# Shaping a minibinder for an Acetobacterium GIY-YIG protein

The target, a GIY-YIG domain-containing protein from Acetobacterium: MKKSEAKKEIIAAYKEKKSVGGVYIIRNITSGKIFIDTTPNMQGMINRFEFSQKTKTPFTIKFQNEWQNEKDDAFEIEILEELEMGVDQTKKSFKEDLETLKNLWEEKFSGNKFY

The starting design, a 94-residue minibinder: SSERERYERRIRRLIERLRPLISDEIIEILEDAFDDVVDAVEDGDEDELEDAYNFQKFVFEKYYYEREDKESKILLEELVKAQTEFIEFLIALQ

Predicted structure:
């Protein structure tokens, strides 16, 4: 198999993981800072969080110093709301719905310190 | 610098230990993903960096969970950690 075909397959797999998305929150329980974001694939996001904890690498590079701080021994994740992609819905439209949902949730946490 | 060389030697050692256990094709994919993150750091583009880092994480996750043998799993964990520490070192130099 050509090298370019295998790379195309993993890129395609990266882009295809969509069925139930939503909004989630990650909390640094030491600092109280929060990160709220969307995913088109909630199970994929959970898997990524678990892998990040296992490997001791940050879930997002935005956490950099705080994830790897030995004093910062717990980040917690919670699903805030799930959203199913509609049968005929485009990926662009679904992403827009997710962003709208994220904005509503962020307002509920406006008293918190954000990443 | 000598510190940069220490990071690079650790990464090379882990790659060489993986080579008999996983295909050269997978190793190249892992190395390409890592190179893209390094390029993004040097470019100074935060969106490019986030995208490249997310893809690198996905690639490691995929191949990690496809393995059944403990040795390759441990080495993949050590490799992604080593590469991420190097990436963070490079970010700090910016």
């Amino acid at each position: 198999m050509k090298k370019s075909e295998a790379k195309k397959e993993i890129i395609a797999a990266y882009k295809e993981k969509k069925s139930v998305g939503g909004v989630y929150i990650i909390r640094n329980i030491t600092s109280g800072k929060i990160f709220i974001d969307t995913t088109p694939n909630m199970q994929g996001m959970i898997n990524r969080f678990e892998f990040s904890q296992k490997t001791k690498t940050p879930f997002t590079i935005k956490f950099q110093n705080e994830w790897q701080n030995e004093k910062d021994d717990a980040f917690e994740i919670e699903i805030l709301e799930e959203l199913e992609m509609g049968v005929d819905q485009t990926k662009k439209s679904f992403k827009e719905d997710l962003e709208t949902l994220k904005n509503l949730w962020e307002e509920k946490f406006s008293g918190n310190k954000f990443y | 610098s000598s510190e940069r060389e220490r990071y690079e030697r650790r990464i090379r050692r882990l790659i060489e230990r993986l080579r008999p256990l996983i295909s050269d094709e997978i190793i190249e994919i892992l190395e390409d993903a890592f190179d893209d993150v390094v390029d993004a750091v040097e470019d100074g583009d935060e969106d490019e960096l986030e995208d490249a880092y997310n893809f690198q994480k996905f690639v490691f996750e995929k191949y990690y969970y496809e393995r059944e043998d403990k040795e390759s799993k441990i080495l993949l964990e050590e490799l992604v950690k080593a590469q991420t520490e190097f990436i963070e070192f490079l970010i700090a130099l910016q």

The site includes a target helix bearing Lys3, Ala6, Ile10 and Tyr14, a helical stretch from Asn47 to Thr55, and a loop from Thr57 to Lys62 that leads toward Gln64, Trp67 and Gln68. Binder helix 2 meets the first of these, helix 3 spans all three, and helix 4 runs from target Lys54 to Gln68.

Every structure and binding effect here is inferred by computation, and none has been observed experimentally. Each variant adds binder mutations to the baseline, the best design so far, and is compared with it.

## The flanks: binder helices 4 and 2

What happens with E88F in helix 4, where the glutamate touches target Gln64 and hydrogen-bonds to Gln68? Predicted affinity rises, and this variant becomes the baseline. Phe88 keeps both partners, bonding to Gln68 through its own backbone, and also reaches target Pro58 and Ile61. The ring probably covers these nonpolar loop residues better than a charged side chain can.

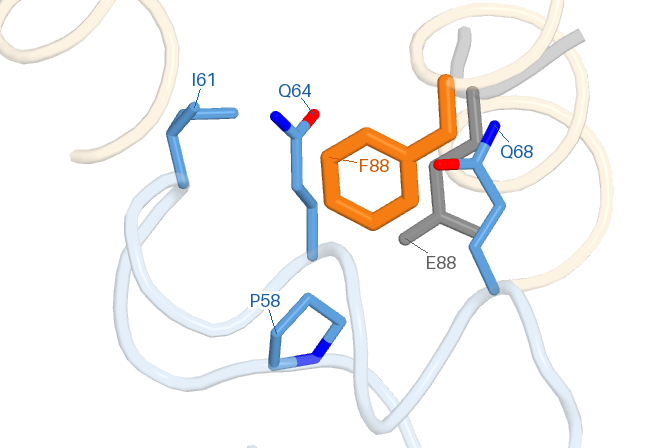
E88F beside target Pro58, Ile61, Gln64 and Gln68, with the old side chain gray, the new one orange and target residues blue. Here and below, any dashes link polar atoms that lie close in one sampled model; the description keeps to bonds found in a majority of the models.

How do E25R, F55N and K81R fare together? Glu25 in helix 2 meets target Lys3 and Ala6, Phe55 in helix 3 rests on target Ile11 and Tyr14, and Lys81 in helix 4 touches target Thr55. The set is predicted to be tolerated, without gain, so the baseline stays. Arg25 and Asn55 make no lasting contact, while Arg81 meets target Lys56. The contacts do not explain why the losses cost so little.

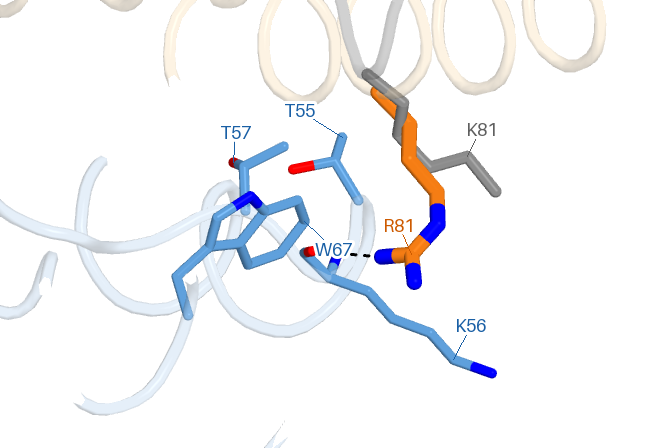
K81R with target Thr55, Lys56, Thr57 and Trp67.

What does E25R do alone, replacing a glutamate that hydrogen-bonds to the backbone of target Lys3? The variant is a poorer predicted binder. Arg25 finds no steady partner, and binder Glu28 loses its salt bridge to target Lys3. Positive charge may suit this lysine-rich region badly, although the previous variant carries it without a net penalty, so context seems to matter.

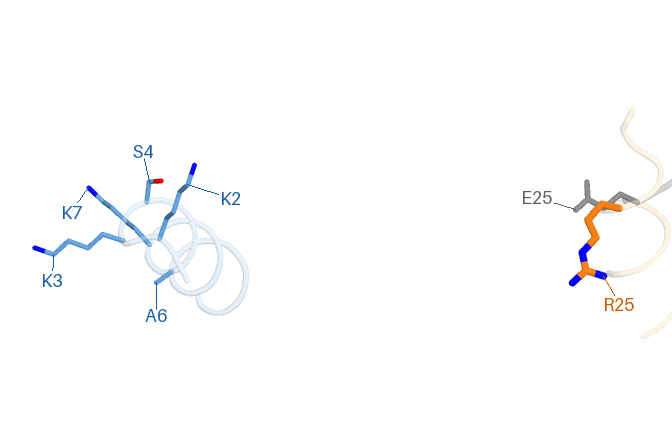
E25R near target Lys2, Lys3, Ala6 and Lys7.

## Binder helix 3 and its surroundings

What comes of K57I in helix 3? The lysine lies against target Arg48 and Phe51 and hydrogen-bonds to Ser52, Thr57 and the backbone of Pro58. Predicted affinity falls. Ile57 still touches target Arg48 and Phe51, but its hydrocarbon side chain cannot donate hydrogen bonds, which is the likely cost.

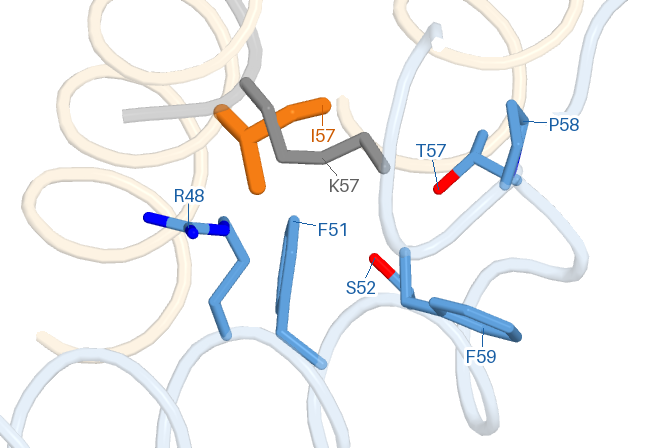
K57I among target Arg48, Phe51, Ser52, Thr57 and Pro58.

Does E77R matter in neighboring helix 4, where the glutamate only grazes target Lys54 and Thr55? Predicted affinity is about the same, and the baseline keeps Glu77. Arg77 settles against both residues, while binder Lys81 loses touch with target Thr55. One contact may simply be traded for another.

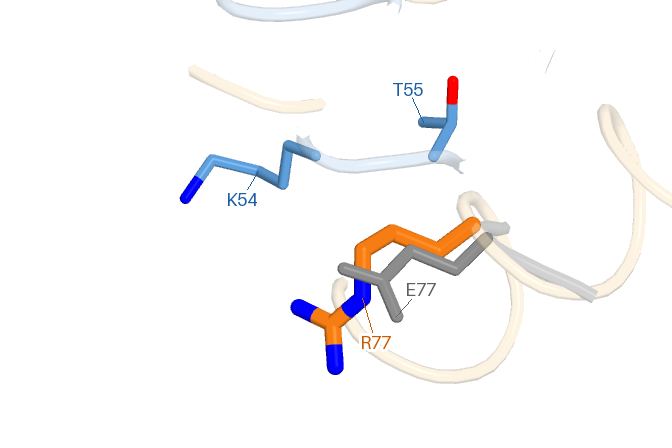
E77R beside target Lys54 and Thr55.

What if helix 3 takes E50L, N54K and E61D? Glu50 hydrogen-bonds to target Thr60, touches Ile61 and forms a salt bridge with Lys62. Binder Asn54 brushes target Tyr14, Arg48 and Phe59, and binder Glu61 lies on target Asn47 and Phe51. This variant is far inferior by the score. It cannot be placed reliably on the target, so its contacts are unknown. Removing the salt bridge and putting a lysine near target Arg48 are both plausible causes.

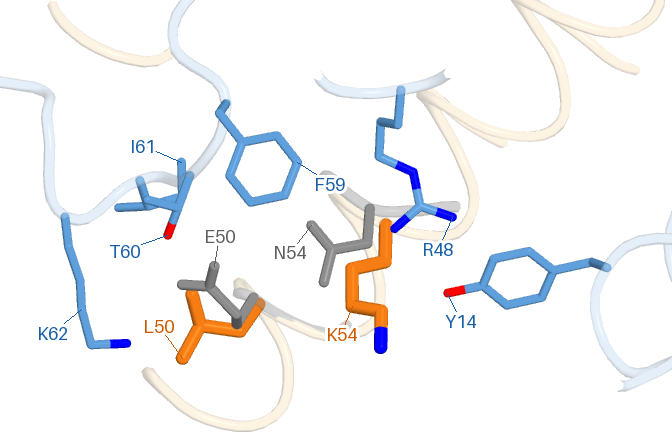
N54K and E50L, with the variant laid onto the earlier design's pose, near target Tyr14, Arg48, Thr60 and Lys62.

How does K57L do in place of the lysine that bonds to target Ser52, Thr57 and Pro58? It is expected to hurt. Leu57 contacts target Arg48 and Phe59 but makes none of those hydrogen bonds. Leucine and isoleucine differ in shape yet share an outcome, which suggests that the missing ammonium group is the problem.

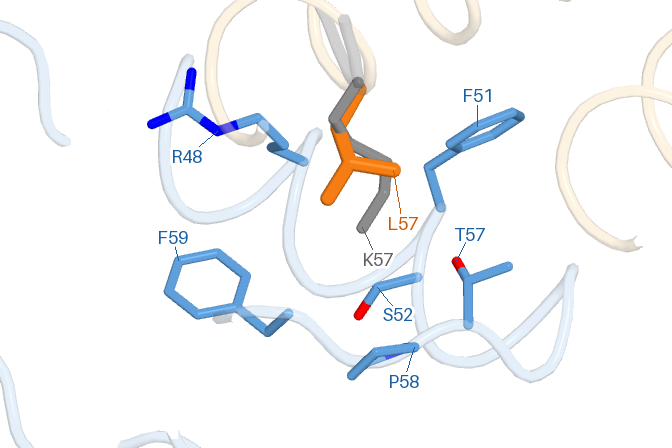
K57L with target Arg48, Ser52, Thr57, Pro58 and Phe59.

What is the effect of Y63Q, at a helix 3 tyrosine resting on target Ile10? Predicted affinity hardly moves, and the mutation is not kept. Gln63 only skims Ile10 and binder Val59 loses contact with it, while binder Asn54 gains a hydrogen bond to target Arg48. Either the ring contributes little or the new bond offsets its loss.

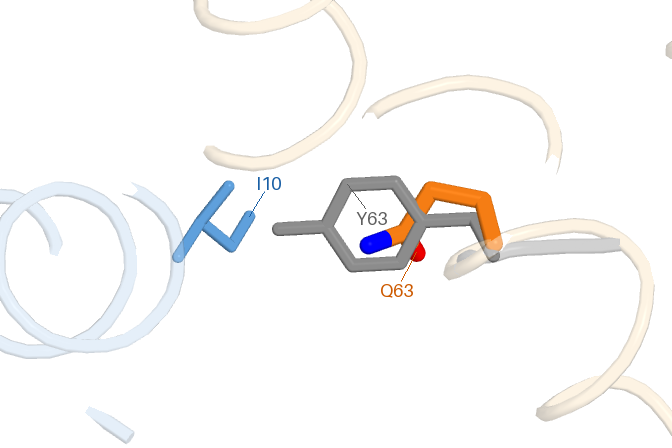
Y63Q next to target Ile10.

What follows from E50D, E61D and Y65E, all in helix 3? Glu50 holds target Thr60, Ile61 and Lys62, Glu61 meets target Asn47 and Phe51, and Tyr65 lightly touches target Phe51 and Lys54. The combination is predicted to be very damaging. The binder shifts, and Asp50 now engages target Thr39, Met45 and Arg48. Binder Asp61 and Glu65 have no steady partners, and binder Tyr53 lets go of target Pro58. Aspartate keeps glutamate's charge but may be too short here, though no single mutation can be blamed.

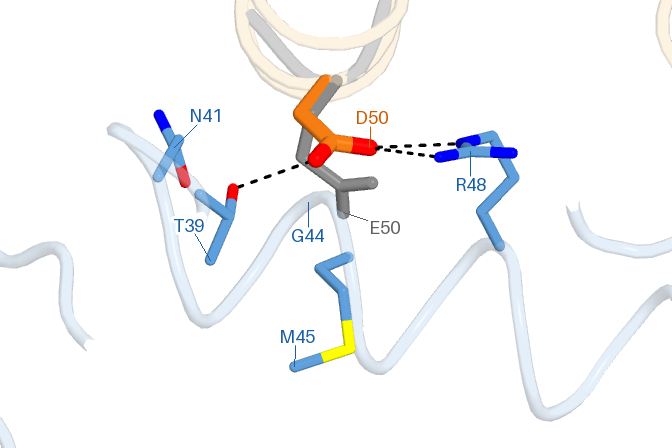
E50D, with the old binder laid onto the new pose, near target Thr39, Met45 and Arg48.

## Around target Phe51 and Thr55

Does Y64F change anything, given that this helix 3 tyrosine lies against target Phe51 and Lys54? The variant is a better predicted binder and becomes the baseline, carrying E88F with it. Phe64 keeps the same partners, and binder Glu77 gains contact with target Thr55. Dropping the hydroxyl may make the ring easier to bury, but the contacts offer no clear explanation.

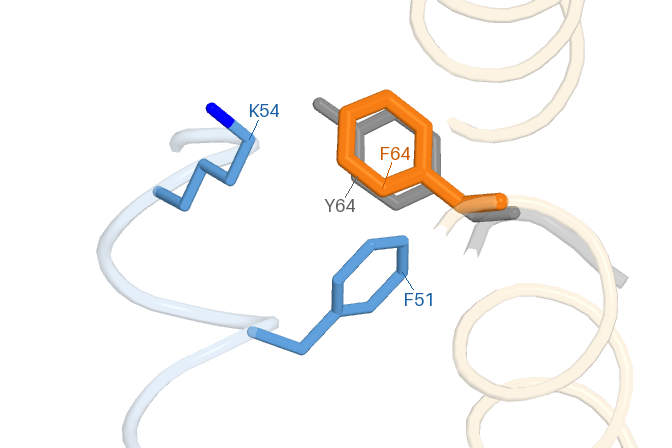
Y64F with target Phe51 and Lys54.

How does the binder respond to K57I, V80L and F88V? Lys57 bonds to target Ser52, Thr57 and Pro58. In helix 4, Val80 touches target Thr55, and Phe88 spans target Pro58, Ile61, Gln64 and Trp67. Predicted affinity falls sharply. Ile57 meets only target Arg48, Leu80 meets target Thr57, and Val88 retains only target Gln64. K57I is already unfavorable alone, and uncovering the loop at binder position 88 probably adds to the loss.

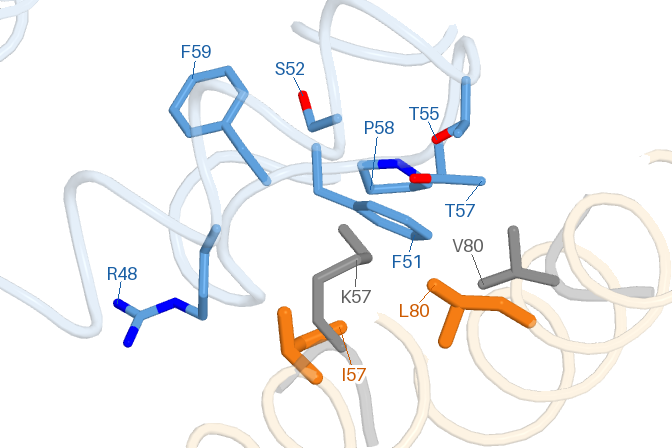
K57I and V80L among target Arg48, Phe51, Ser52, Thr55 and Thr57.

What about K81R by itself, at the helix 4 lysine touching target Thr55? It is level with the baseline by the score and is not adopted. Arg81 hydrogen-bonds to the backbone of target Thr55 and reaches Thr57. A new hydrogen bond often just replaces one to water, which may be the case here.

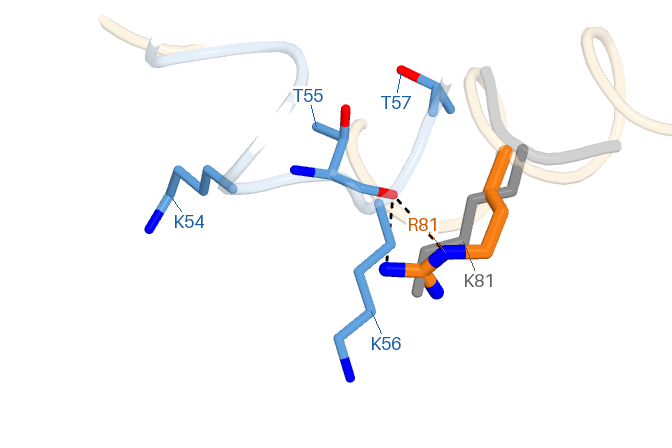
K81R near target Lys54, Thr55, Lys56 and Thr57.

Where do E25L, E50N and K57E lead? Glu25 touches target Ala6, Glu50 bonds to target Thr60 and Lys62, and Lys57 bonds to target Ser52, Thr57 and Pro58. The result is a much poorer predicted binder. The pose moves: Leu25 still meets target Ala6, Asn50 has no stable contact, and Glu57 forms a salt bridge with target Arg48. Binder Tyr53 also leaves target Pro58 and Thr60. The new charge pair apparently cannot make up for the lost hold on the loop.

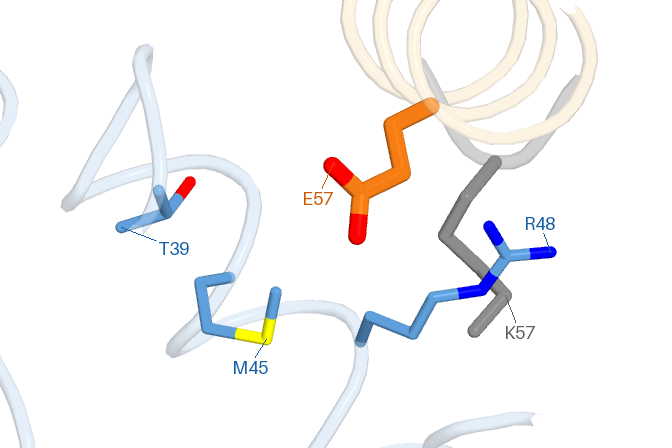
K57E, with the old binder laid onto the new pose, near target Thr39, Met45 and Arg48.

## Along the target loop toward Trp67

What do L49T, T84I and E85G do together? Leu49 in helix 3 touches target Ile61, while in helix 4 Thr84 meets target Thr57 and Trp67, and Glu85 also meets Trp67. The set is predicted to be advantageous, and all three join the baseline. Thr49 keeps target Ile61, Ile84 keeps target Thr57, and Gly85 scarcely reaches target Trp67. Binder Glu50 gains packing against target Thr60, but the contacts do not clearly account for the gain, and no one mutation can take the credit.

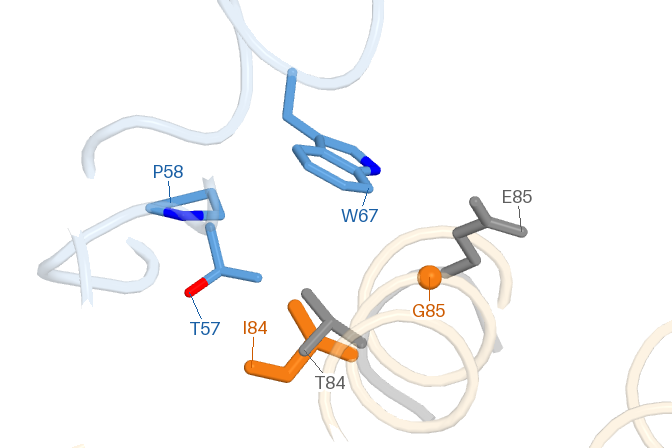
T84I and E85G with target Thr57, Pro58 and Trp67.

How does V80L fare alone, now that the valine sits against target Phe51 and Thr55? Predicted affinity holds steady, so Val80 stays. Leu80 keeps target Phe51 and exchanges Thr55 for Thr57, while neighboring contacts come and go. There seems to be room for a larger nonpolar side chain, but no reward for it.

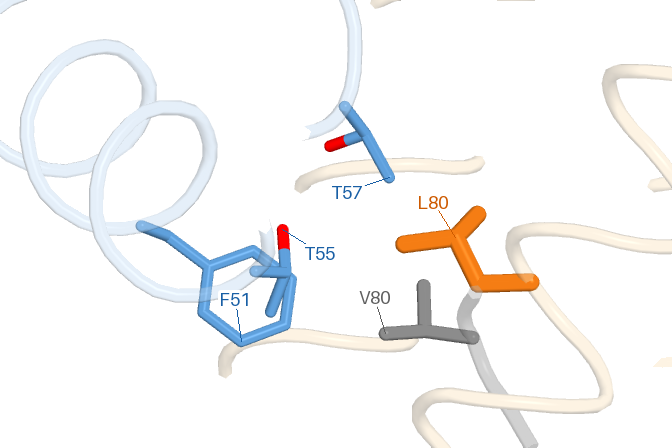
V80L beside target Phe51, Thr55 and Thr57.

What results from K57L, F60V and K81R? Lys57 bonds to target Ser52 and the loop, Phe60 in helix 3 rests on target Phe51, and Lys81 touches target Thr55. Together the mutations are expected to hurt greatly. Leu57 meets target Arg48 and Phe51 without hydrogen bonds, Val60 makes no steady contact, and Arg81 bonds to the target Thr55 backbone. Binder Glu50 switches its hydrogen bond from target Thr60 to Thr39. Since K81R alone is neutral on the previous baseline, the other two are the likelier causes.

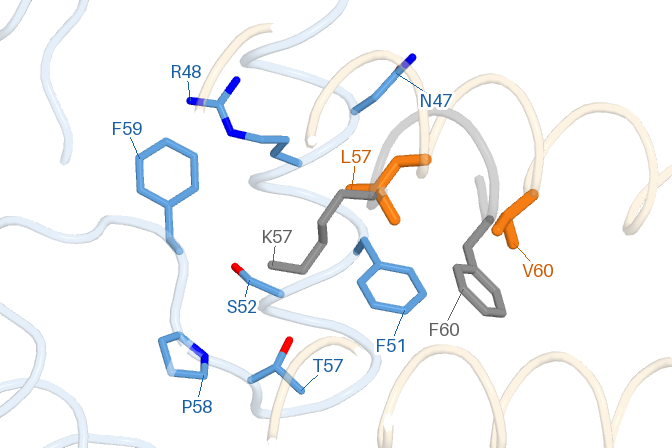
K57L and F60V among target Arg48, Phe51, Ser52, Thr57 and Pro58.

What does F88T do where the ring contacts target Pro58, Ile61, Gln64 and Trp67? Predicted affinity falls steeply. Thr88 reaches only target Gln64 and Gln68, and binder Thr49 and Glu50 also lose touch with target Ile61. Like glutamate and valine at this position, threonine leaves the loop uncontacted, supporting the inference that a large nonpolar side chain is needed.

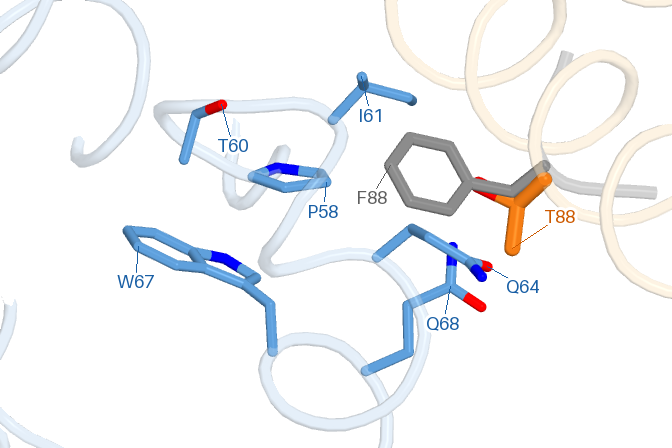
F88T with target Pro58, Ile61, Gln64, Trp67 and Gln68.

How does K81R behave on the present baseline, where the lysine still touches target Thr55? It is predicted to be tolerated but brings no advantage, and the baseline stands. Arg81 keeps that contact and hydrogen-bonds to the backbones of target Thr55 and Lys56. Again, extra polar contacts here seem to add little.

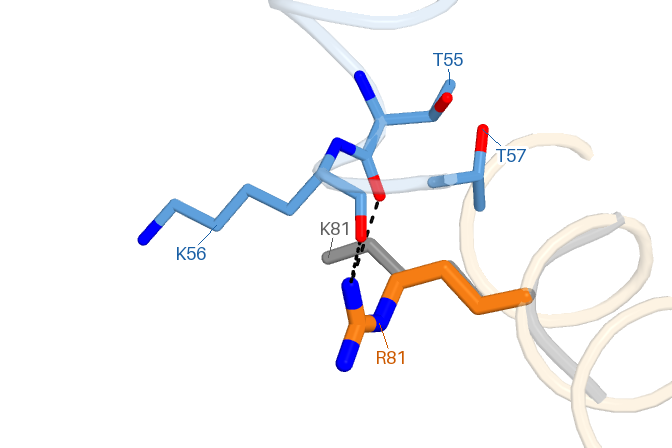
K81R beside target Thr55, Lys56 and Thr57.

What happens with Y53R, K81E and A92I? Tyr53 in helix 3 lies across target Pro58, Thr60 and Ile61 and hydrogen-bonds to the Pro58 backbone. In helix 4, Lys81 meets target Thr55, and Ala92 just reaches target Gln68. By the score, this variant is far inferior. No dependable binding pose emerges, so new contacts cannot be described. Losing the tyrosine's fit against the loop is a plausible cause, but the mutations are not tested separately.

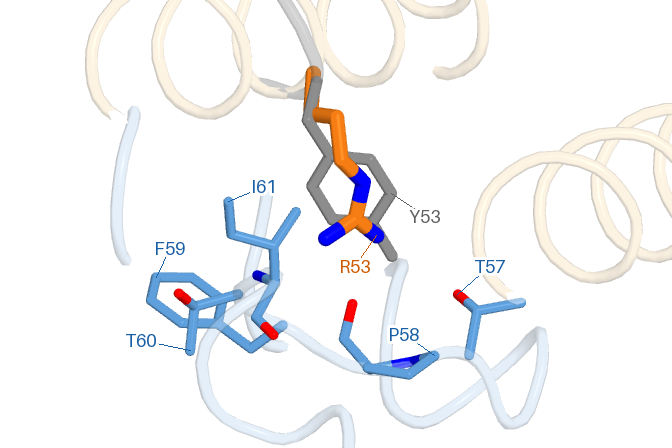
Y53R, with the variant laid onto the earlier design's pose, near target Pro58, Thr60 and Ile61.

## The whole interface

The best design carries L49T, Y64F, T84I, E85G and E88F. It is a far better predicted binder than the starting design, and its interface is modelled with confidence.

Its sequence: SSERERYERRIRRLIERLRPLISDEIIEILEDAFDDVVDAVEDGDEDETEDAYNFQKFVFEKYFYEREDKESKILLEELVKAQIGFIFFLIALQ

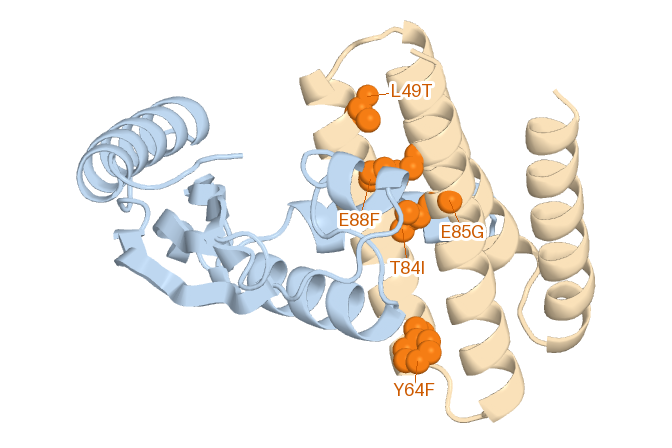
The final complex, with the target pale blue, the binder pale orange and side chains that differ from the start as orange spheres.

The predictions favor a binder that holds the target's Thr57 to Lys62 loop with both polar and nonpolar groups. Single mutations give the clearest evidence at binder positions 57 and 88. Lysine at 57 donates hydrogen bonds to target Ser52, Thr57 and the Pro58 backbone, while phenylalanine at 88 covers target Pro58 and Ile61. Binder Tyr53 and Glu50 complete this hold with an aromatic ring and a long acidic side chain, although their importance is inferred only from combined mutations.

Around target Phe51, the predictions prefer phenylalanine to tyrosine at binder position 64 and, less directly, support keeping binder Phe60 and Glu61. At the target's first helix, the best model sets binder Ile29, Phe55 and Phe58 against the nonpolar face and pairs binder Glu28 and Asp32 with target Lys3 and Lys7. Glutamine at binder position 63, arginine at 77 or 81, and leucine at 80 are each accepted without predicted benefit.

The changes to avoid, by these predictions, are an aliphatic side chain at binder position 57, a small or polar one at 88, arginine on its own at 25, and combinations that pull binder Glu50 or Tyr53 away from the target loop.